Engineer: Which surface of the target, a fimbrial-type adhesion domain-containing protein, does this nanobody cover?
Target: MKIRHKKLLILTLLCWNVFSADSVTMGVTGNIVASPCIFNGGNSNLDVNLGDIQATNMATPGSSSDPVPFNLLFTNCPAGTRSVTASFIGTPDPLAGPDYYLNSGTATNVAVAMSEAGSGVLKGTGSSITHNIAADRTATLAMQASVKSVSGGATPGSVSAVVVMTLQYN
Starting binder: QVQLQESGGGLVQPGGSLRLSCAASGSTSGIYAMGWYRQVPGKERELVATILDSGKAKFADSARGRFTISRGNAKNTVYLQMNNLKPEDTAVYYCWSLRLGDDPEFTWGQGTQVTVSS

Here is the predicted structure of the unmutated complex.
């Protein structure tokens, strides 16, 4: 809102009327957004440790490590919030494809997979999950992570991938 | 926001070479990775190459051995050197960038056409 003029004193000289100040329209601006849940008990970082994986188990093309389950836990969701959408961003792996994340560690011929537990649906960069909030005002997105070697012949070394999750509450 | 500008596409005969460039501008602090994908009309996009800020690079199997990827001195420009080009390399090539940090952003460019034909 724009206030364009200073109303001044036109007023008192205007008769015996009680002087009133000029009226000014004031704008209050802000945004109403869906309130967030508490993610991961308030910790914005979630580390998933894949453990030690034997290179011999990753020798053949198409090999995968045993998946390690983890949860995306949302709690204390406000009553007006009905669902959460998690969207994932990370570095895609050109060899395994965009559903996989590039290993920033030293092991070669591997990529990192993140998927929904149960269904096994891969969640690469640009993917999302929407989950309804339960009556107890929580949501649990059951996930799993593993290592994939499309070409086989994985070499010993570290495995690391950063996946950023952005959240939208509806 | 990050803006990406590709250049260097064009028409080349089989066996020829092209060098694609992509310059990032805007909020480039925190760019962690850059790379290329390509798309043939009517087909799904194919990731071609990725390069991390560390210089670690990886390629799709179709590009390995023929393509190289590098970043410029300020790490906000990425180059794709394409050698021994084949007709199946004909596509629109898109640069992409991944910025991490407080406001993470994955950005795609507008693309540059590469045509390989005799």
């Amino acid at each position: 809102m724009k206030i364009r003029h200073k109303k001044l004193l036109i007023l008192t000289l205007l008769c015996w009327n009680v002087f009133s100040a000029d009226s000014v329209t004031m704008g209050v601006t802000g945004n109403i957004v869906a309130s967030p849940c508490i993610f991961n008990g308030g910790n914005s970082n979630l580390d998933v440790n894949l453990g030690d994986i034997q290179a011999t188990n990753m020798a053949t093309p198409g090999s995968s490590s045993d998946p390690v389950p983890f949860n995306l836990l949302f709690t204390n969701c406000p009553a007006g919030t009905r669902s959460v959408t998690a969207s994932f961003i990370g570095t895609p792996d050109p060899l395994a494809g965009p559903d996989y994340y590039l290993n920033s560690g030293t092991a070669t011929n591997v990529a990192v997979a993140m998927s929904e537990a149960g269904s096994g649906v891969l969640k690469g960069t640009g993917s999302s999950i929407t989950h309804n909030i339960a009556a107890d005002r929580t949501a649990t997105l059951a996930m799993q992570a593993s290592v994939k070697s499309v070409s086989g012949g994985a070499t010993p070394g570290s495995v690391s991938a950063v996946v950023v999750m952005t959240l939208q509450y509806n | 926001q990050v803006q990406l500008q590709e250049s260097g596409g064009g028409l080349v005969q089989p066996g020829g070479s092209l060098r694609l460039s992509c310059a990032a501008s805007g909020s480039t602090s925190g760019i962690y990775a850059m790379g290329w994908y390509r798309q043939v009309p009517g087909k799904e996009r194919e990731l071609v190459a990725t390069i991390l800020d560390s210089g670690k690079a990886k390629f799709a199997d179709s590009a390995r051995g023929r393509f190289t990827i590098s970043r410029g001195n300020a790490k906000n420009t990425v180059y794709l050197q394409m050698n021994n080009l084949k007709p199946e390399d004909t596509a629109v090539y898109y640069c992409w960038s991944l910025r991490l940090g407080d406001d993470p952003e994955f950005t795609w460019g507008q693309g540059t056409q590469v045509t390989v034909s005799s």

Analyst: Mainly the loop residues G90 to L95 and L102 to G105, plus a hydrophobic strand patch of I89, V162 and V164. Nanobody numbering is simply sequential. All structures and binding outcomes here are computed, not measured.

Engineer: Is L52R with L100I and F106R deleterious to binding?

Analyst: Yes, severely, in the prediction. L52 lay against target T91, L102 and S104, L100 against V162, and F106 against I89 and P92. Arginines may suit these largely nonpolar spots poorly, but no reliable pose emerges to show that.

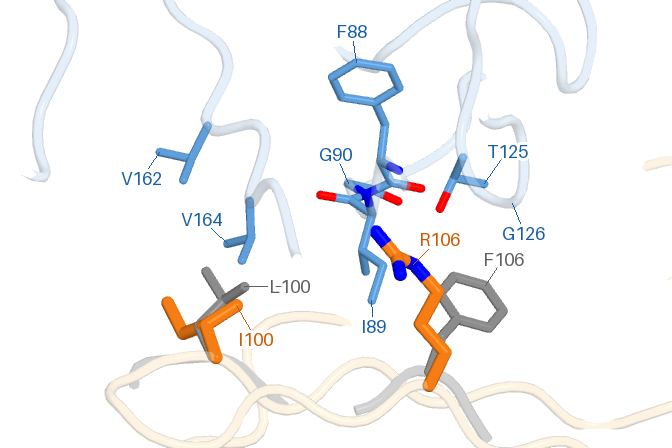
F106R and L100I overlaid on the earlier pose near target I89 and V162, with old side chains gray, new ones orange and target residues blue. Dashes in these pictures mark polar contacts in a single prediction; only those that persist from model to model count as bonds in the text.

Engineer: Is the T50W, L52T, P104T candidate a stronger binder than the baseline?

Analyst: No, it is predicted to be far weaker, and its placement is uncertain. Binder T50 touched target P94 and L102, and binder P104 touched V164. Tryptophan may crowd the loops, while threonine at 52 offers less packing surface.

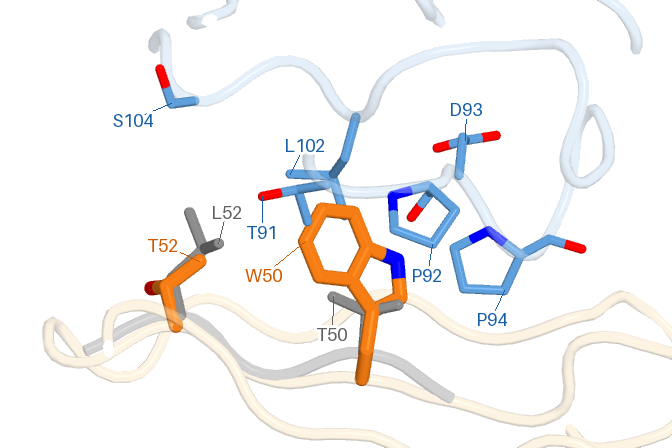
T50W and L52T overlaid on the earlier pose near target T91, P94 and L102.

Engineer: Judge D103G, E105S and F106E: does binding drop?

Analyst: No, predicted binding climbs sharply, making this the baseline. In CDR3, S105 gains contact with target V164, E106 keeps I89 but releases P92, and position 103 still has no lasting contact. Binder Y32 also reaches V162. Glycine might let the loop resettle, but no edit can be credited alone.

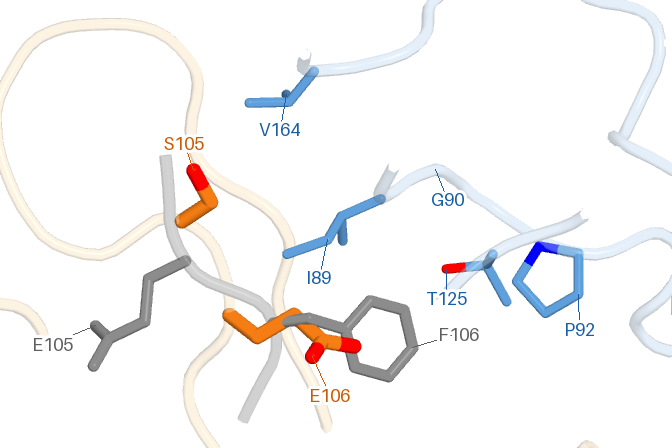
F106E and E105S near target I89, P92 and V164.

Engineer: Characterise the outcome of A33S, L98F and S105E.

Analyst: Improved predicted binding, so all three carry forward. S33 adds a hydrogen bond to target T91. F98 extends beyond G90 to I89 and V164, plausibly a good match of ring to hydrophobic patch. The restored E105 touches I89 as well as V164.

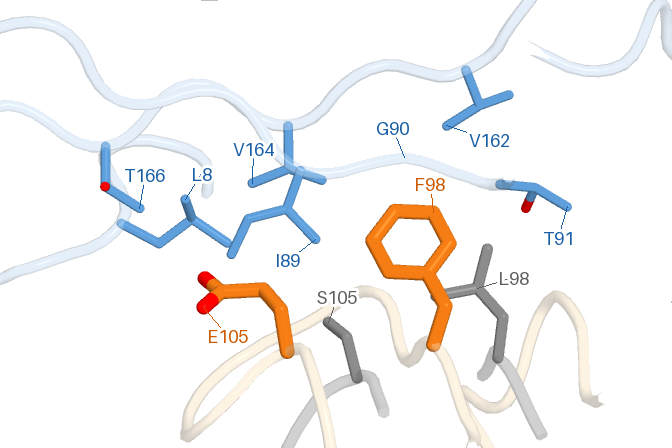
L98F and S105E near target I89, G90 and V164.

Engineer: I'm deciding whether to order L100A, G101I, E105D. Better or worse than the baseline?

Analyst: Worse; predicted binding drops. A100 only grazes target V162 and V164, D105 loses I89 and V164, and I101 finds no stable partner. The shorter side chains probably leave the strand patch less covered.

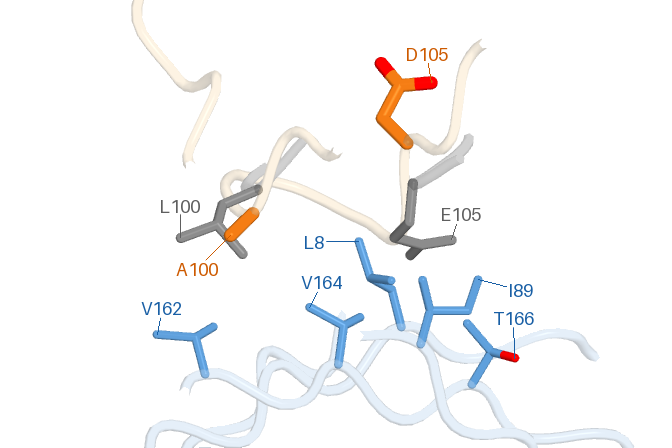
E105D and L100A near target I89, V162 and V164.

Engineer: Is S33Q with K58Y and D102Y deleterious?

Analyst: Yes, the predicted loss is large, with no dependable pose. Tyrosine cannot replace K58's salt bridge to target D93, and glutamine may be too long beside T91. Binder D102 had no persistent contact to lose.

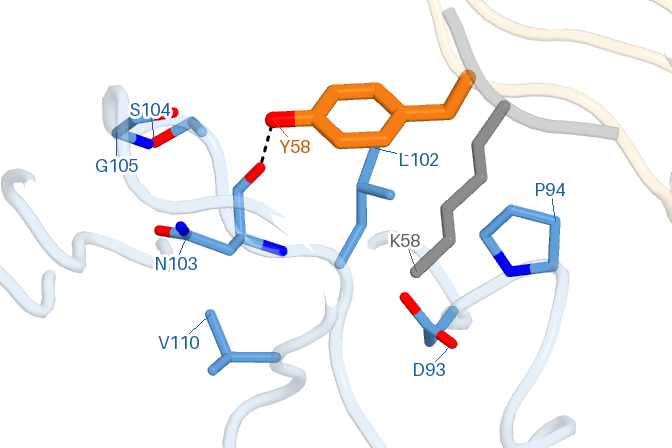
K58Y near target D93, P94 and L102.

Engineer: Is F98S stronger than the baseline?

Analyst: No, far weaker in the model, which cannot place it confidently. This edit alone removes the ring covering target I89, G90 and V164, suggesting that the patch needs nonpolar bulk.

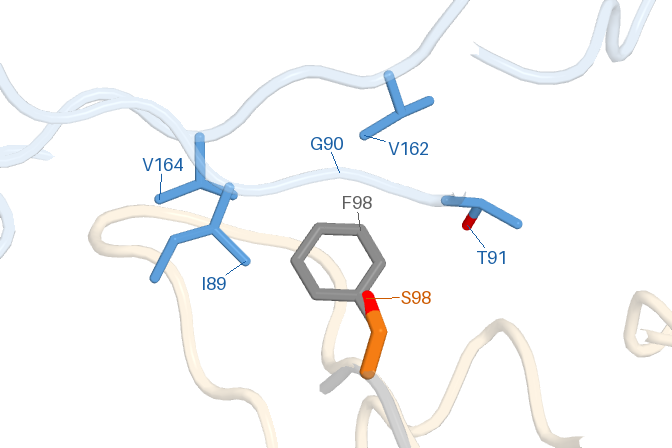
F98S overlaid on the earlier pose near target I89, G90 and V164.

Engineer: Judge Y32N, K56I and G101S: does binding drop?

Analyst: Yes, predicted binding drops steeply. N32 trades packing on target V162 for a hydrogen bond to T91. I56 touches S104 but cannot make lysine's hydrogen bonds to the N103 and G105 backbone. S101 has no consistent contact. Either of the first two edits could be responsible.

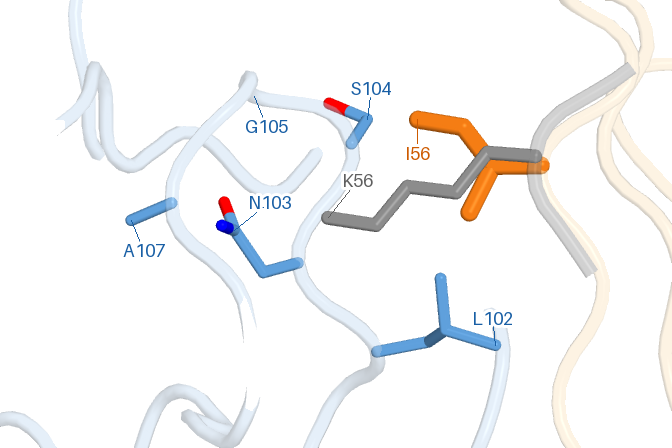
K56I near target N103, S104 and G105.

Engineer: Characterise Y32S.

Analyst: Greatly impaired predicted binding, with no trustworthy pose. The CDR1 tyrosine rested on target V162, and serine is presumably too small to substitute. That makes Y32N a likely contributor to the previous loss.

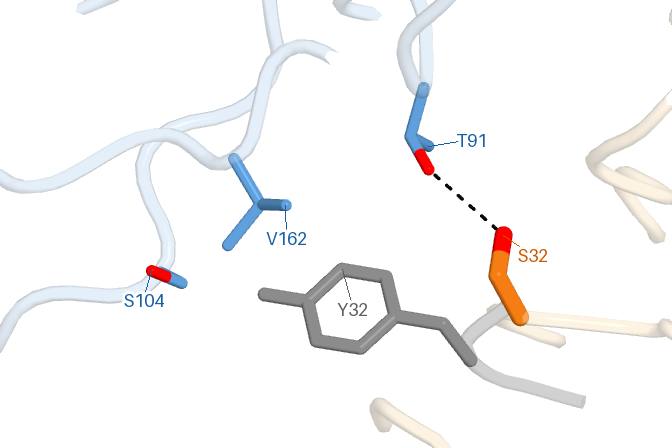
Y32S near target T91, S104 and V162.

Engineer: If I order L52F, F59Y, F98L, should I expect better or worse binding?

Analyst: Worse, by prediction. F52 keeps leucine's contacts and adds target N103, while position 59 still just brushes P94 and L95. L98 retains only G90, and binder E105 loses I89. Thinner coverage of the strand patch is the likeliest cause.

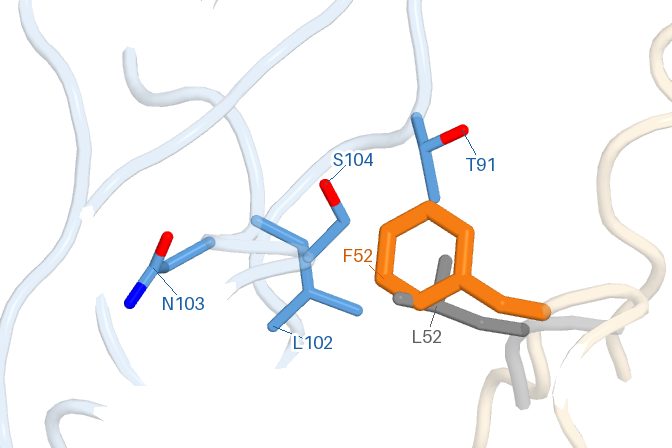
L52F near target T91, L102, N103 and S104.

Engineer: Is S33Q with T50R and L100Y deleterious?

Analyst: Yes, heavily so in the model, and the pose is unresolved. Binder S33 and T50 both sat against target T91, where longer side chains may not fit. The effect of tyrosine by V162 cannot be separated out.

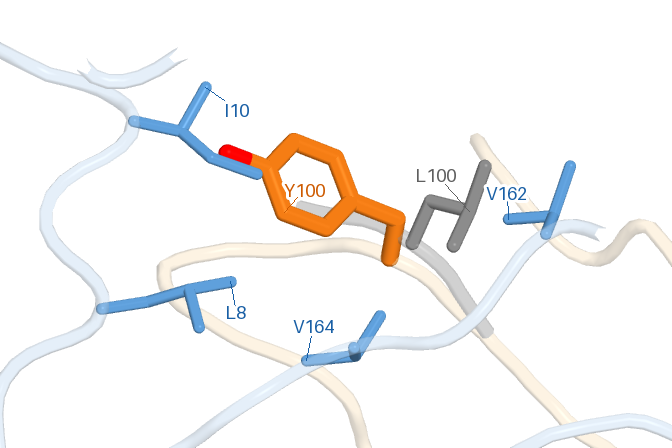
L100Y overlaid on the earlier pose near target V162 and V164.

Engineer: Is Y32D, T50W, K56Y a stronger binder?

Analyst: No, it is computed to be far weaker, without a credible pose. It removes the ring on target V162, adds bulk by T91 and discards the lysine that bonds to the N103 and G105 backbone. Any could contribute.

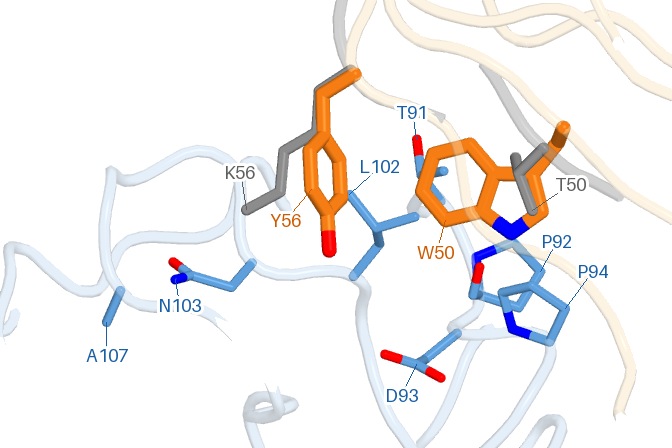
K56Y and T50W overlaid on the earlier pose near target T91, P94 and N103.

Engineer: Judge T50P: does binding drop?

Analyst: No, predicted binding climbs, and this becomes the baseline. Threonine touched only target T91; proline also meets P94 and L102, although binder D61 loses L95. A compact nonpolar ring seems to suit this CDR2 position.

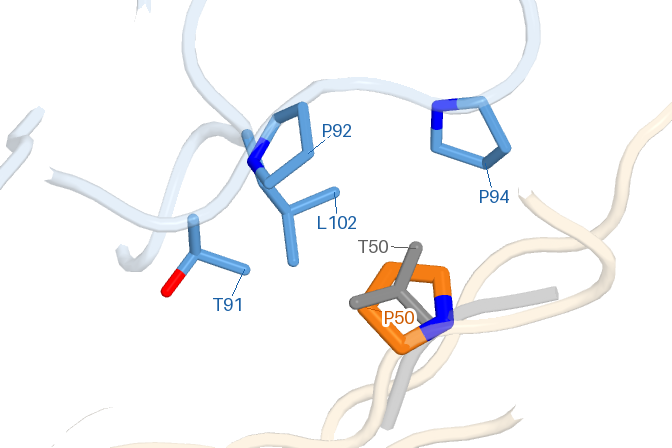
T50P near target T91, P94 and L102.

Engineer: Characterise L100G.

Analyst: Impaired predicted binding. Leucine packed against target V162, whereas glycine only skims I10 and V164. As with alanine, lost hydrophobic contact is a reasonable explanation.

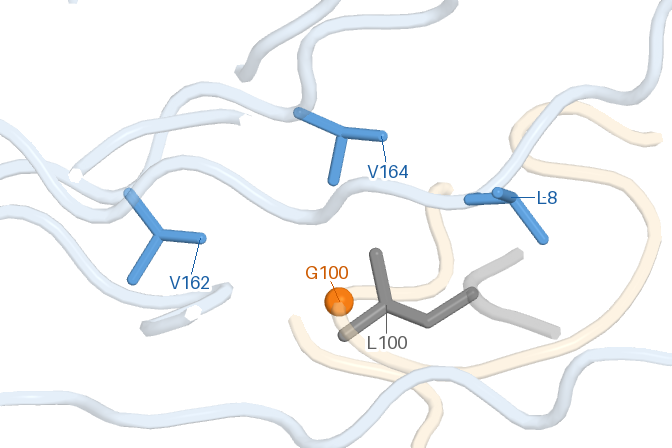
L100G near target V162 and V164.

Engineer: Is S33T, F59E, E106V worth ordering over the baseline?

Analyst: No, predicted binding is far worse. T33 keeps the hydrogen bond to target T91, and position 59 remains marginal. However, the binder shifts, V106 scarcely reaches I89, and E105 leaves I89 and V164. The contacts don't reveal which edit drives this.

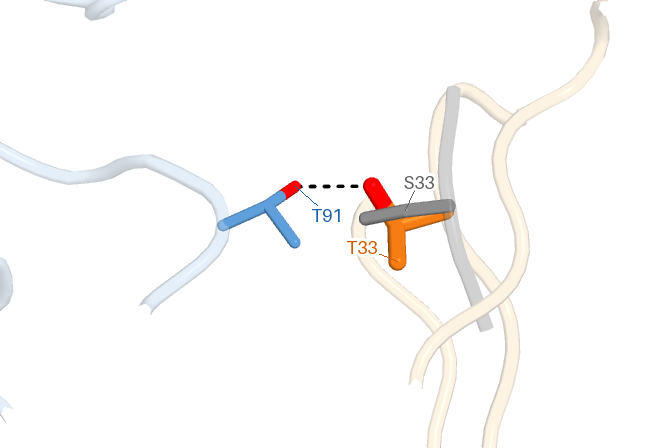
S33T beside target T91.

Engineer: Is S33V deleterious?

Analyst: Yes, it is predicted to weaken binding. Valine still touches target T91 but cannot hydrogen-bond through its side chain, and binder L52, K56 and K58 each lose some packing. Both the missing hydroxyl and the added branching may matter.

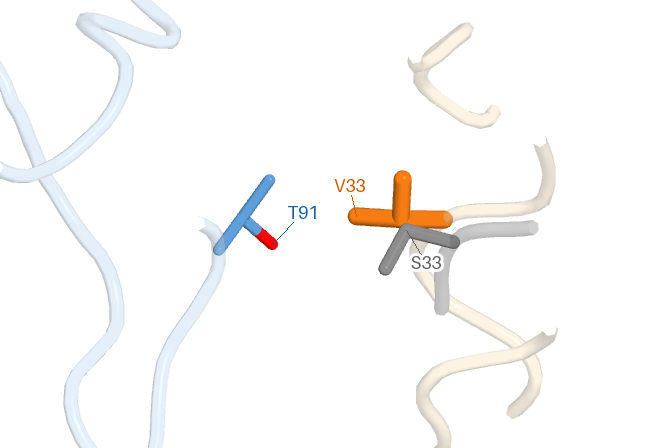
S33V beside target T91.

Engineer: Which design comes out best?

Analyst: The T50P candidate, predicted to bind far better than the start, with a confidently modelled interface. It carries A33S, T50P, L98F, D103G and F106E.
Final binder: QVQLQESGGGLVQPGGSLRLSCAASGSTSGIYSMGWYRQVPGKERELVAPILDSGKAKFADSARGRFTISRGNAKNTVYLQMNNLKPEDTAVYYCWSFRLGDGPEETWGQGTQVTVSS

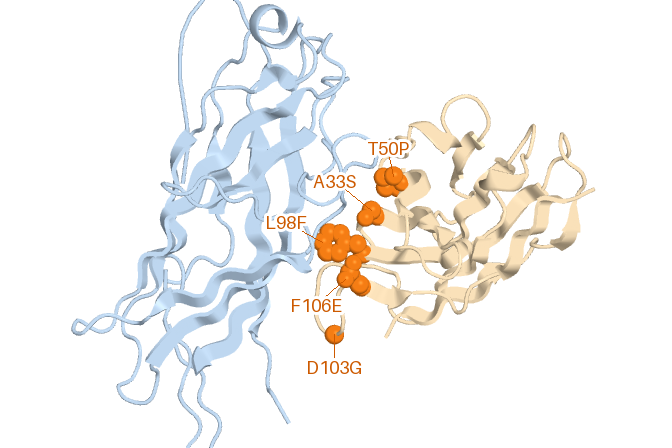
The final complex, target pale blue and binder pale orange, with side chains that differ from the start as orange spheres.

Engineer: What does this target want from a binder?

Analyst: The predictions favor large hydrophobic side chains over its strand patch: binder F98 on I89 and V164, and Y32 and L100 on V162. Around target T91 they favor compact residues, with S33 hydrogen-bonding and P50 packing beside L52.

The best model also uses long charged side chains, though none is tested alone. Binder K56 bonds to loop backbone, K58 pairs with target D93, and E105 packs on I89 and V164 while forming a salt bridge to R4 and a hydrogen bond to T166. The predictions argue against shrinking binder positions 32, 98 or 100 and, less certainly, against replacing those lysines or putting bulky residues at 33 or 50.